# Substitutions in a minibinder against inosose dehydratase

The target is inosose dehydratase from Pseudomonadota: MLADRSVEAELEAVREHAQLLRQLGAKVMVYGECGQLPGETPLDEPISLSAALSRVSLAAYCHKLNTFADLLLRDYDLQLAYHHHLMMLVEHDDELERFLSHTHDNVGLAFDTGHAFVAGVEIPRVLHKYGHRIRHLHLKDVRPQVLGRLYRENLSFNEAVRAGLFTIPGDGCIDYAPILDFVRDSDYRGWLIIEAEQDPAMAPPLATASRAYAWLAHHLSSPSSSEEYAS

The starting design is an 80-residue minibinder: LKLRLLKLTEEQKKLIKETAKRLFKKNPFFDYEVTPGEASDDEDIDLSEYLVPSYSPGTVTEDDFESDDPKNWALPIKVE

Backbone model:
């Protein structure tokens, strides 16, 4: 991926994906650096290997990413939205902060509430300080019992997901109030992607998606409680 | 604040799946997300037509491209 290629070579490598997005009228390309993962099945490695990930200079990567984002806009009219992720180049709170401070506004953020929470990202700070950088939202929630197991038992990411790490908004332990306030009160216009990898036998897709939609529609149509008591 | 859903045509679904299969063959770990186009103007709330496949890195197998019912899903919701 971009870490291992010139910007030109990576632009050619994503041509088919970019052309599909353009054909479908999409405005955003979600992109994440997966080429720095350990092993051949990196999301099957123990979570503790996150700290041992080979690091390209994050500043050098961000410089390349700035150019790559500019060319995606120029050549495809696509806004890059960088997907931070567990076990990947941009994972923890300090890494996300450095990433956002070293990239231009043309490098958007695909902010994922599940990956952020598990990695210890301070969600309200990111929304307050960097909300203008968010171009795409993945809405997940986290089951705290599985989160505890992840670190206590040194599970892999994939083992934790199979054990039920992620769920739909409202079913886990994430404080969604700041996220809902951001959607209601900010200038964000774009997609909210409900995406929670779960066992379909325990979480039937249609029923689960219907609950998630109803929950979001209900909470996004309600005024903020602080606005109702402004005295 | 308006919430709108994305409905894909059968031709779009086929194109998305065929492209995902080619990208998967080049890199099975490729992070593939189809960012939805413009939301539909006036659809009922039968969500079965609005679920899209989600191709999570490291969990996709070749058999997932032979099924019309992918094991992972996403629900794209447009905020306007």
């Amino acid at each position: 991926m971009l870490a291992d290629r010139s910007v030109e070579a990576e632009l050619e490598a994503v041509r088919e994906h970019a052309q599909l997005l353009r054909q479908l009228g999409a405005k955003v390309m979600v992109y994440g650096e997966c080429g720095q993962l350990p092993g051949e099945t990196p999301l099957d490695e123990p979570i503790s290997l996150s700290a041992a990930l080979s690091r390209v200079s994050l500043a050098a990567y961000c410089h390349k990413l700035n150019t790559f984002a500019d060319l995606l806009l120029r050549d495809y009219d696509l806004q890059l939205a960088y997907h931070h992720h567990l076990m990947m180049l941009v994972e923890h709170d300090d890494e996300l902060e450095r990433f956002l401070s070293h990239t231009h506004d043309n490098v958007g953020l695909a902010f994922d509430t599940g990956h952020a929470f598990v990695a210890g990202v301070e969600i309200p700070r990111v929304l307050h300080k960097y909300g203008h950088r968010i171009r795409h939202l993945h809405l997940k929630d986290v089951r705290p019992q599985v989160l505890g197991r992840l670190y206590r038992e040194n599970l892999s990411f994939n083992e934790a997901v199979r054990a039920g790490l992620f769920t739909i908004p409202g079913d886990g332990c994430i404080d969604y109030a700041p996220i809902l306030d951001f959607v209601r009160d900010s200038d964000y216009r774009g997609w909210l992607i409900i995406e929670a990898e779960q066992d379909p036998a325990m979480a039937p897709p249609l029923a689960t998606a219907s609950r998630a939609y109803a929950w979001l529609a209900h909470h996004l149509s309600s005024p903020s409680s602080s606005e109702e008591y402004a005295s | 604040l308006k919430l709108r859903l994305l409905k894909l045509t059968e031709e779009q679904k086929k194109l998305i799946k065929e492209t995902a299969k080619r990208l998967f063959k080049k890199n099975p770990f490729f992070d593939y997300e189809v960012t939805p186009g413009e939301a539909s103007d006036d659809e009922d709330i039968d969500l079965s037509e609005y679920l899209v496949p989600s191709y999570s890195p490291g969990t996709v197998t070749e058999d997932d491209f032979e099924s019309d019912d992918p094991k992972n899903w996403a629900l794209p919701i447009k905020v306007e």

The binder's first helix lies against a target helix bearing E16, H17, L20 and L24. The following binder loop reaches target H83, H136 and H138. Binder strand 2 pairs with the backbone of target L192 and I194, near target W191 and Y213.

All structures and effects on binding here are computed, so they are plausible estimates rather than measurements. Each step alters the parent sequence, the best binder so far, and is carried forward only if it ranks higher.

## Step 1: F30R

F30R is predicted to be harmless. This loop position trades contact with target H17 for contact with M1 and a salt bridge to E10. The arginine also sits near the target's positive R5, which may offset the gain.

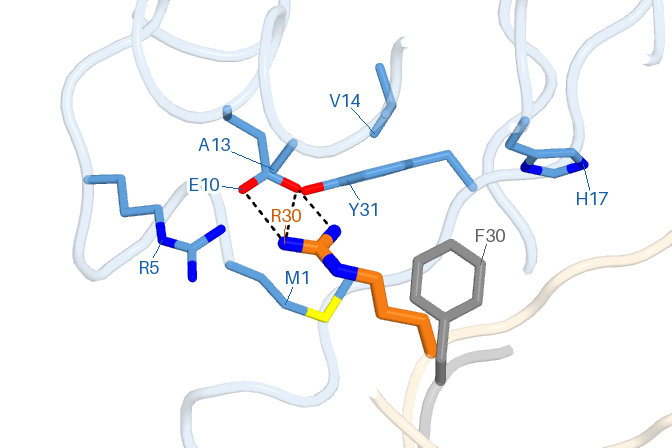
F30R near target M1, R5, E10 and H17, with the old side chain gray, the new one orange and target residues blue. Dashes in these pictures mark polar contacts in a single prediction; the text goes by what most predictions agree on, which may be fewer bonds.

## Step 2: F29G and N72D

With F29G and N72D, the design scores level with the parent sequence. Glycine gives up the ring's contacts with target L37 and P42, suggesting that they are dispensable. Binder N72 only grazes target E197, and aspartate finds no lasting partner.

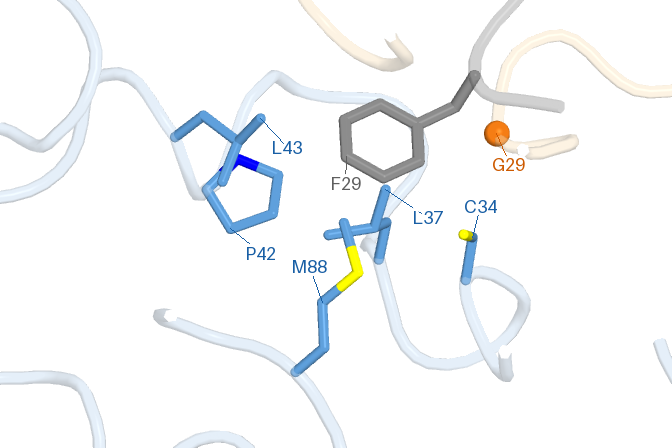
F29G beside target C34, L37 and P42.

## Step 3: Y32T and S54K

Y32T and S54K leave the ranking unchanged. Threonine loses most of the tyrosine's contact with target H17 and L20, while lysine replaces a hydrogen bond to target E195 with a salt bridge. The effects may cancel, or both may be small.

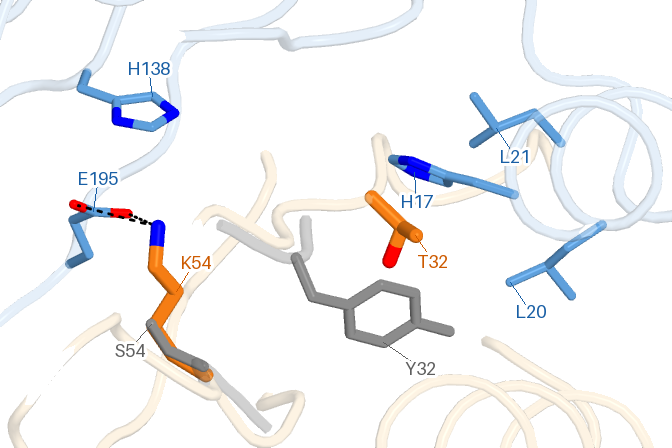
Y32T and S54K with target H17, L20, L21 and E195.

## Step 4: F29E

F29E is predicted to be tolerated. Glutamate still rests against target P42 but loses L37. As with glycine, the loop seems to manage without an aromatic ring here.

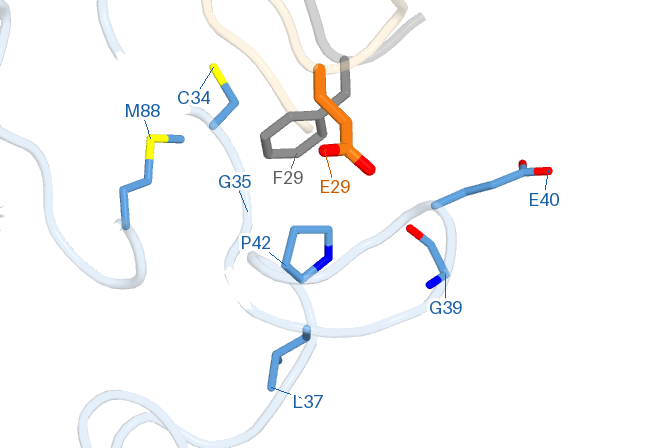
F29E near target L37, E40 and P42.

## Step 5: D31M

D31M is predicted to bind more tightly. The loop's aspartate hydrogen-bonds to target H83, whereas methionine nestles among target V30, G32, C34, H83 and M88. A flexible, nonpolar side chain probably fills this pocket better and avoids the cost of stripping water from a charge. D31M joins the parent sequence.

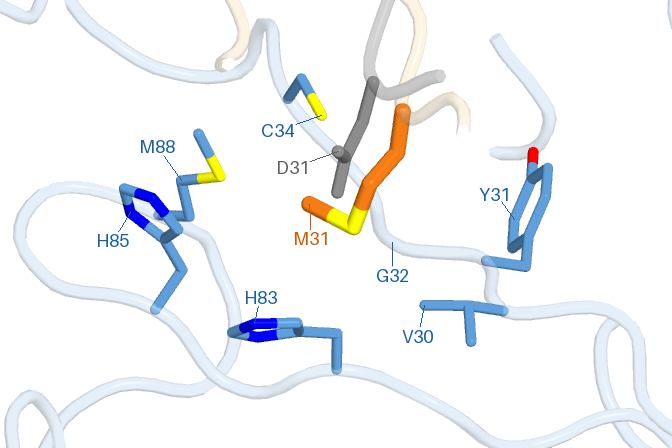
D31M among target V30, G32, C34, H83, H85 and M88.

## Step 6: F30R and K78P

Together, F30R and K78P score below the parent sequence and are dropped. Arginine again bridges to target E10, leaving V14 and H17. In strand 2, proline keeps target W191 but loses G190, and binder L1 parts from target V183 and R184. Proline's constrained backbone often suits strands poorly, making it the likelier cause, though it is not tested alone.

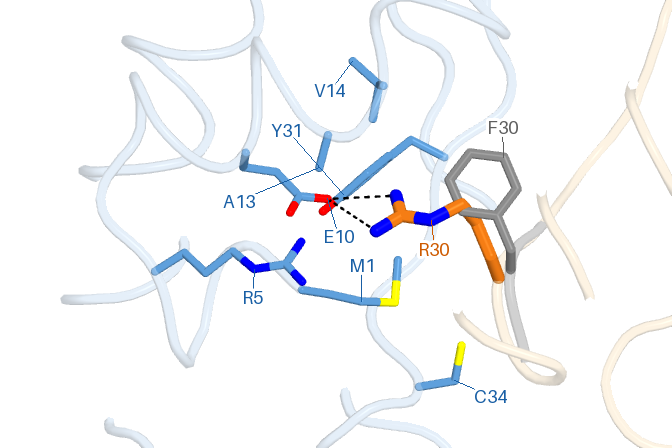
F30R with target M1, R5, E10 and V14.

## Step 7: Y32F

Y32F ranks alongside the parent sequence. Either ring lies against target H17 and L20, so the tyrosine hydroxyl appears to add little.

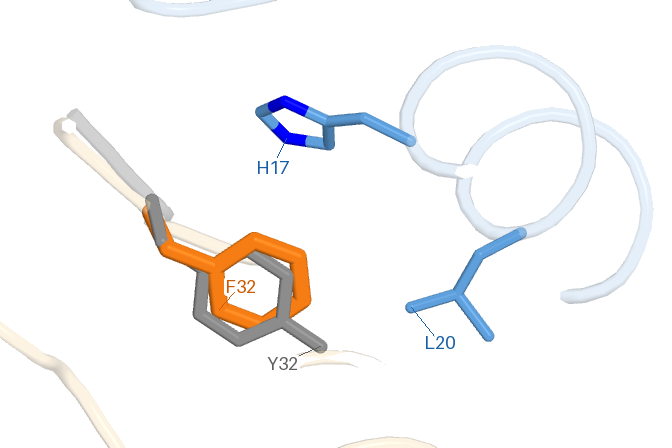
Y32F against target H17 and L20.

## Step 8: T19Y and K78F

The pair T19Y and K78F is predicted to be harmless. Tyrosine in helix 1 keeps the threonine's neighbours, target E16 and L20, and phenylalanine in strand 2 keeps target G190 and W191. Larger rings against the same partners bring no evident benefit.

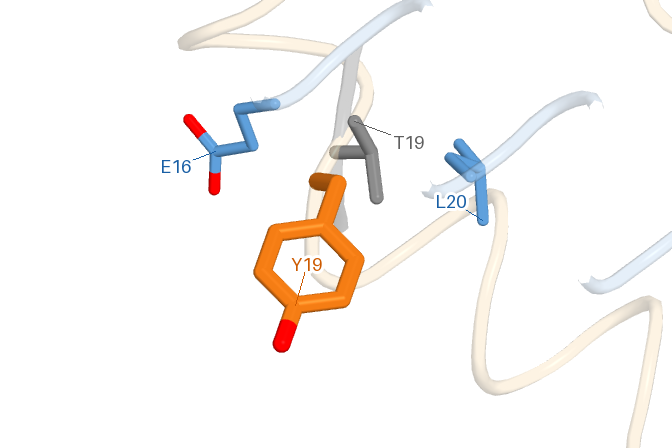
T19Y beside target E16 and L20.

## Step 9: L1E and T19R

With L1E and T19R, the design is predicted to bind more weakly, and neither is kept. At the binder's N-terminus, glutamate exchanges leucine's contacts with target V183 and R184 for a salt bridge to R189. Arginine retains target L20 and hydrogen-bonds to the E16 backbone, but binder Y32 loses its contact with L20. The new polar bonds may not repay the lost packing, although the two substitutions cannot be separated.

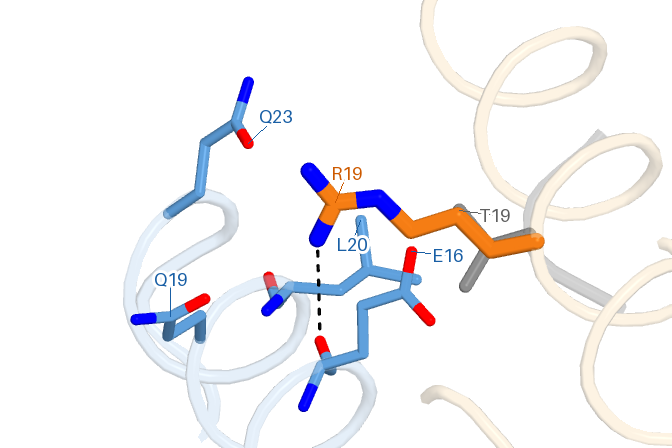
T19R near target E16, Q19, L20 and Q23.

## Step 10: S54D

S54D is predicted to be tolerated. Serine only brushes target E195 in this parent sequence. Aspartate brings a negative charge close to target E195 and E197, and binder S56 loses its hydrogen bond to the latter. These unfavorable-looking changes do not explain the unchanged rank.

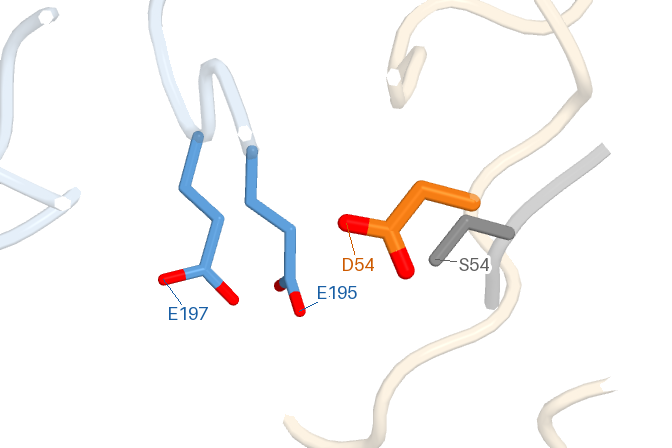
S54D next to target E195 and E197.

## Step 11: R22W and F30V

R22W with F30V scores about the same as the parent sequence. In helix 1, tryptophan leans on target E16 where arginine forms a salt bridge. Valine loses the phenylalanine's contacts with target V14 and H17. Neither original interaction seems essential.

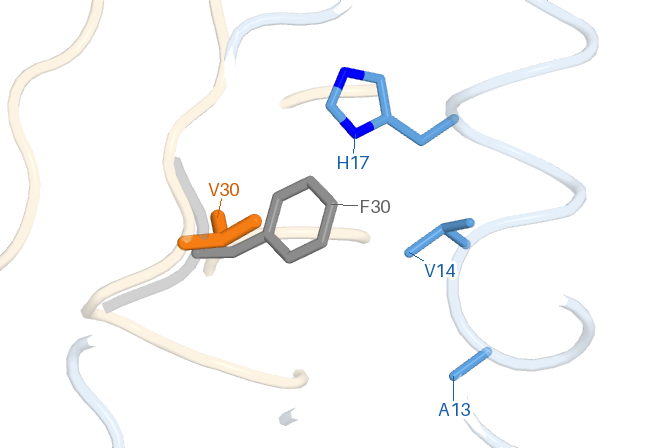
F30V with target A13, V14 and H17.

## Step 12: L75H

L75H makes no appreciable difference to the ranking. Histidine keeps the backbone hydrogen bond to target I194 and the contact with A209, while its side chain meets I194 in place of Y213. Strand pairing may matter more here than side-chain identity.

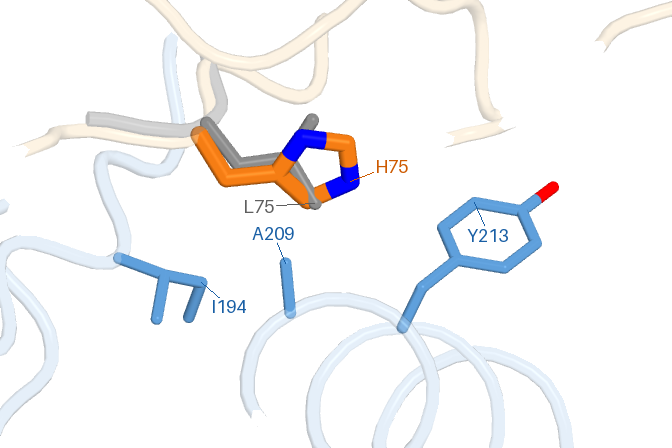
L75H among target I194, A209 and Y213.

## Step 13: I77M and E80R

The combination of I77M and E80R is predicted to be advantageous. Methionine preserves the backbone bond to target L192 and shifts its side-chain contacts from Y213 to L192, I194 and L216. Binder L3 also gains target Y213 and L216, though binder V79 loses its backbone bond to target G190.

At the C-terminus, glutamate skims target R189, and arginine has no stable partner. Better nonpolar packing is a plausible explanation, but the gain belongs to the pair. Both enter the parent sequence.

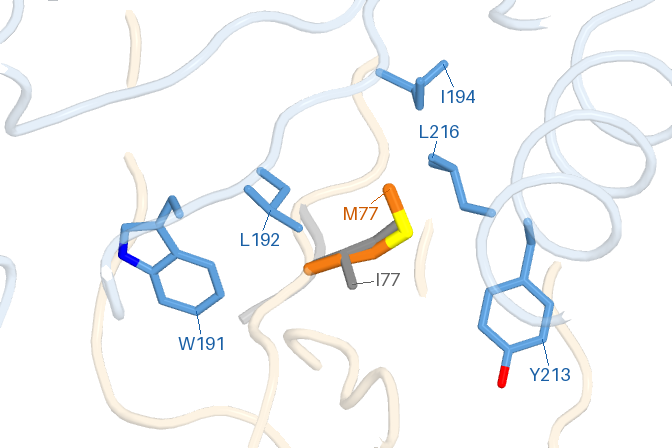
I77M among target L192, I194, Y213 and L216.

## Step 14: F30R and P76A

F30R and P76A together rank higher, and both are carried forward. Arginine leaves target V14 and H17, keeps M1 and bridges to E10, still close to R5. Alanine keeps target W191 but loses I193.

The contacts alone do not explain the gain. Since F30R is neutral in step 1, removing proline may help by easing strand 2. The parent sequence has changed since then, however, so neither substitution can take sole credit.

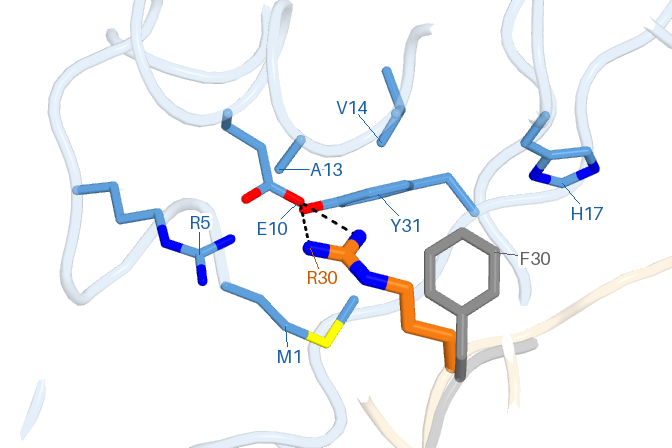
F30R near target M1, R5, E10, V14 and H17.

## Step 15: T35I and M77I

T35I and the reversal M77I score level with the parent sequence. In the loop, I35 gives up a hydrogen bond to target W191 but touches both W191 and I193. Binder I77 keeps its backbone pairing and loses methionine's side-chain contacts. Either the changes compensate, or methionine matters less than its contacts suggest.

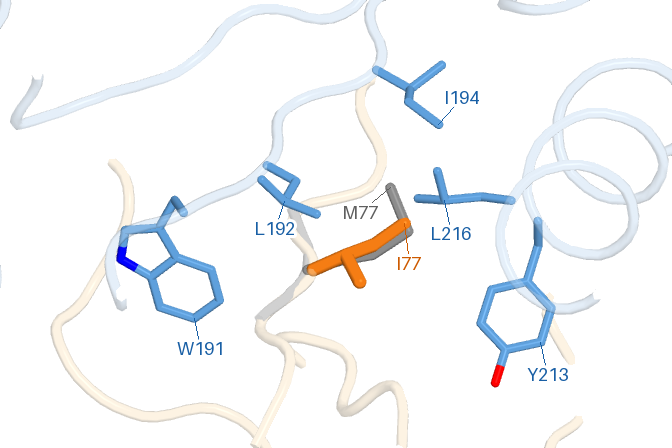
M77I beside target L192, I194, Y213 and L216.

## Step 16: N27Q and T35I

N27Q with T35I is predicted to be tolerated. Binder position 27 stays peripheral, grazing target R5 instead of M1. Isoleucine again loses the hydrogen bond to target W191 while fitting against H136, W191 and I193, apparently an even trade.

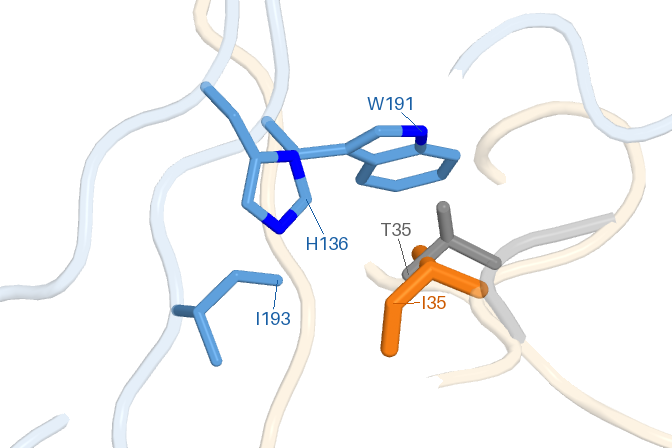
T35I among target H136, W191 and I193.

## Step 17: I16A and F29Y

The design with I16A and F29Y ranks lower and is set aside. In helix 1, alanine no longer reaches target L24. Tyrosine keeps target C34 and P42 and adds L43. Elsewhere, binder V34 loses target L21, and binder T35 loses its hydrogen bond to target W191. Because position 29 accepts glycine and glutamate in earlier steps, I16A is the more likely cause, though it is not isolated.

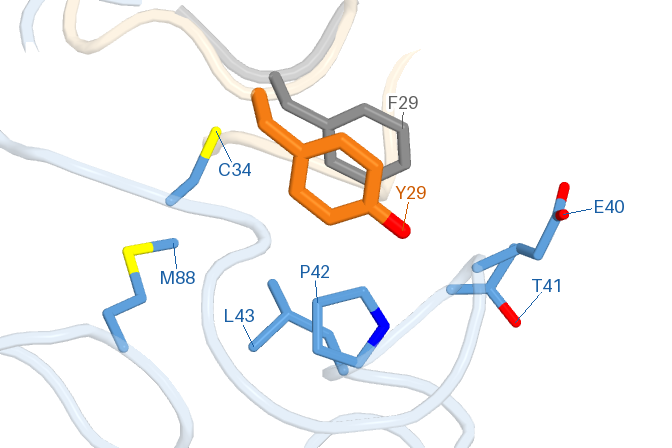
F29Y near target C34, P42 and L43.

## The resulting design

The best design comes from step 14 and carries F30R, D31M, P76A, I77M and E80R. It ranks far above the starting design, and its interface is predicted with confidence.

Its sequence is: LKLRLLKLTEEQKKLIKETAKRLFKKNPFRMYEVTPGEASDDEDIDLSEYLVPSYSPGTVTEDDFESDDPKNWALAMKVR

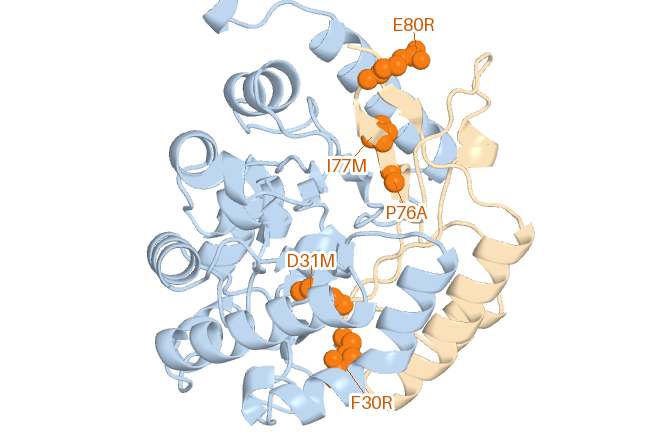
The whole final complex, with the target pale blue, the binder pale orange and side chains that differ from the start as orange spheres.

## What this target wants from a binder

The predictions most clearly favor methionine over aspartate at binder position 31, placing a flexible nonpolar side chain by target G32, H83, H85 and M88. This is the only gain traced to a single substitution.

They also favor a strand that pairs with target L192 and I194 through binder positions 77 and 75. Alanine at 76 and methionine at 77 suit it, though each improves the ranking only as part of a pair. Binder L3 and W73 cover the neighbouring nonpolar surface, and binder E33 hydrogen-bonds to target H136 and H138, but these positions are untested.

Nonpolar side chains seem worth keeping at binder positions 1 and 16, against target R184 and L24 respectively. Glutamate at 1, alanine at 16, arginine at 19 and proline at 78 are best avoided, with the caveat that each appears only in a lower-ranking pair. Binder positions 29, 30, 32 and 54 accept varied chemistry, and an added salt bridge or a larger ring is no guarantee of tighter predicted binding.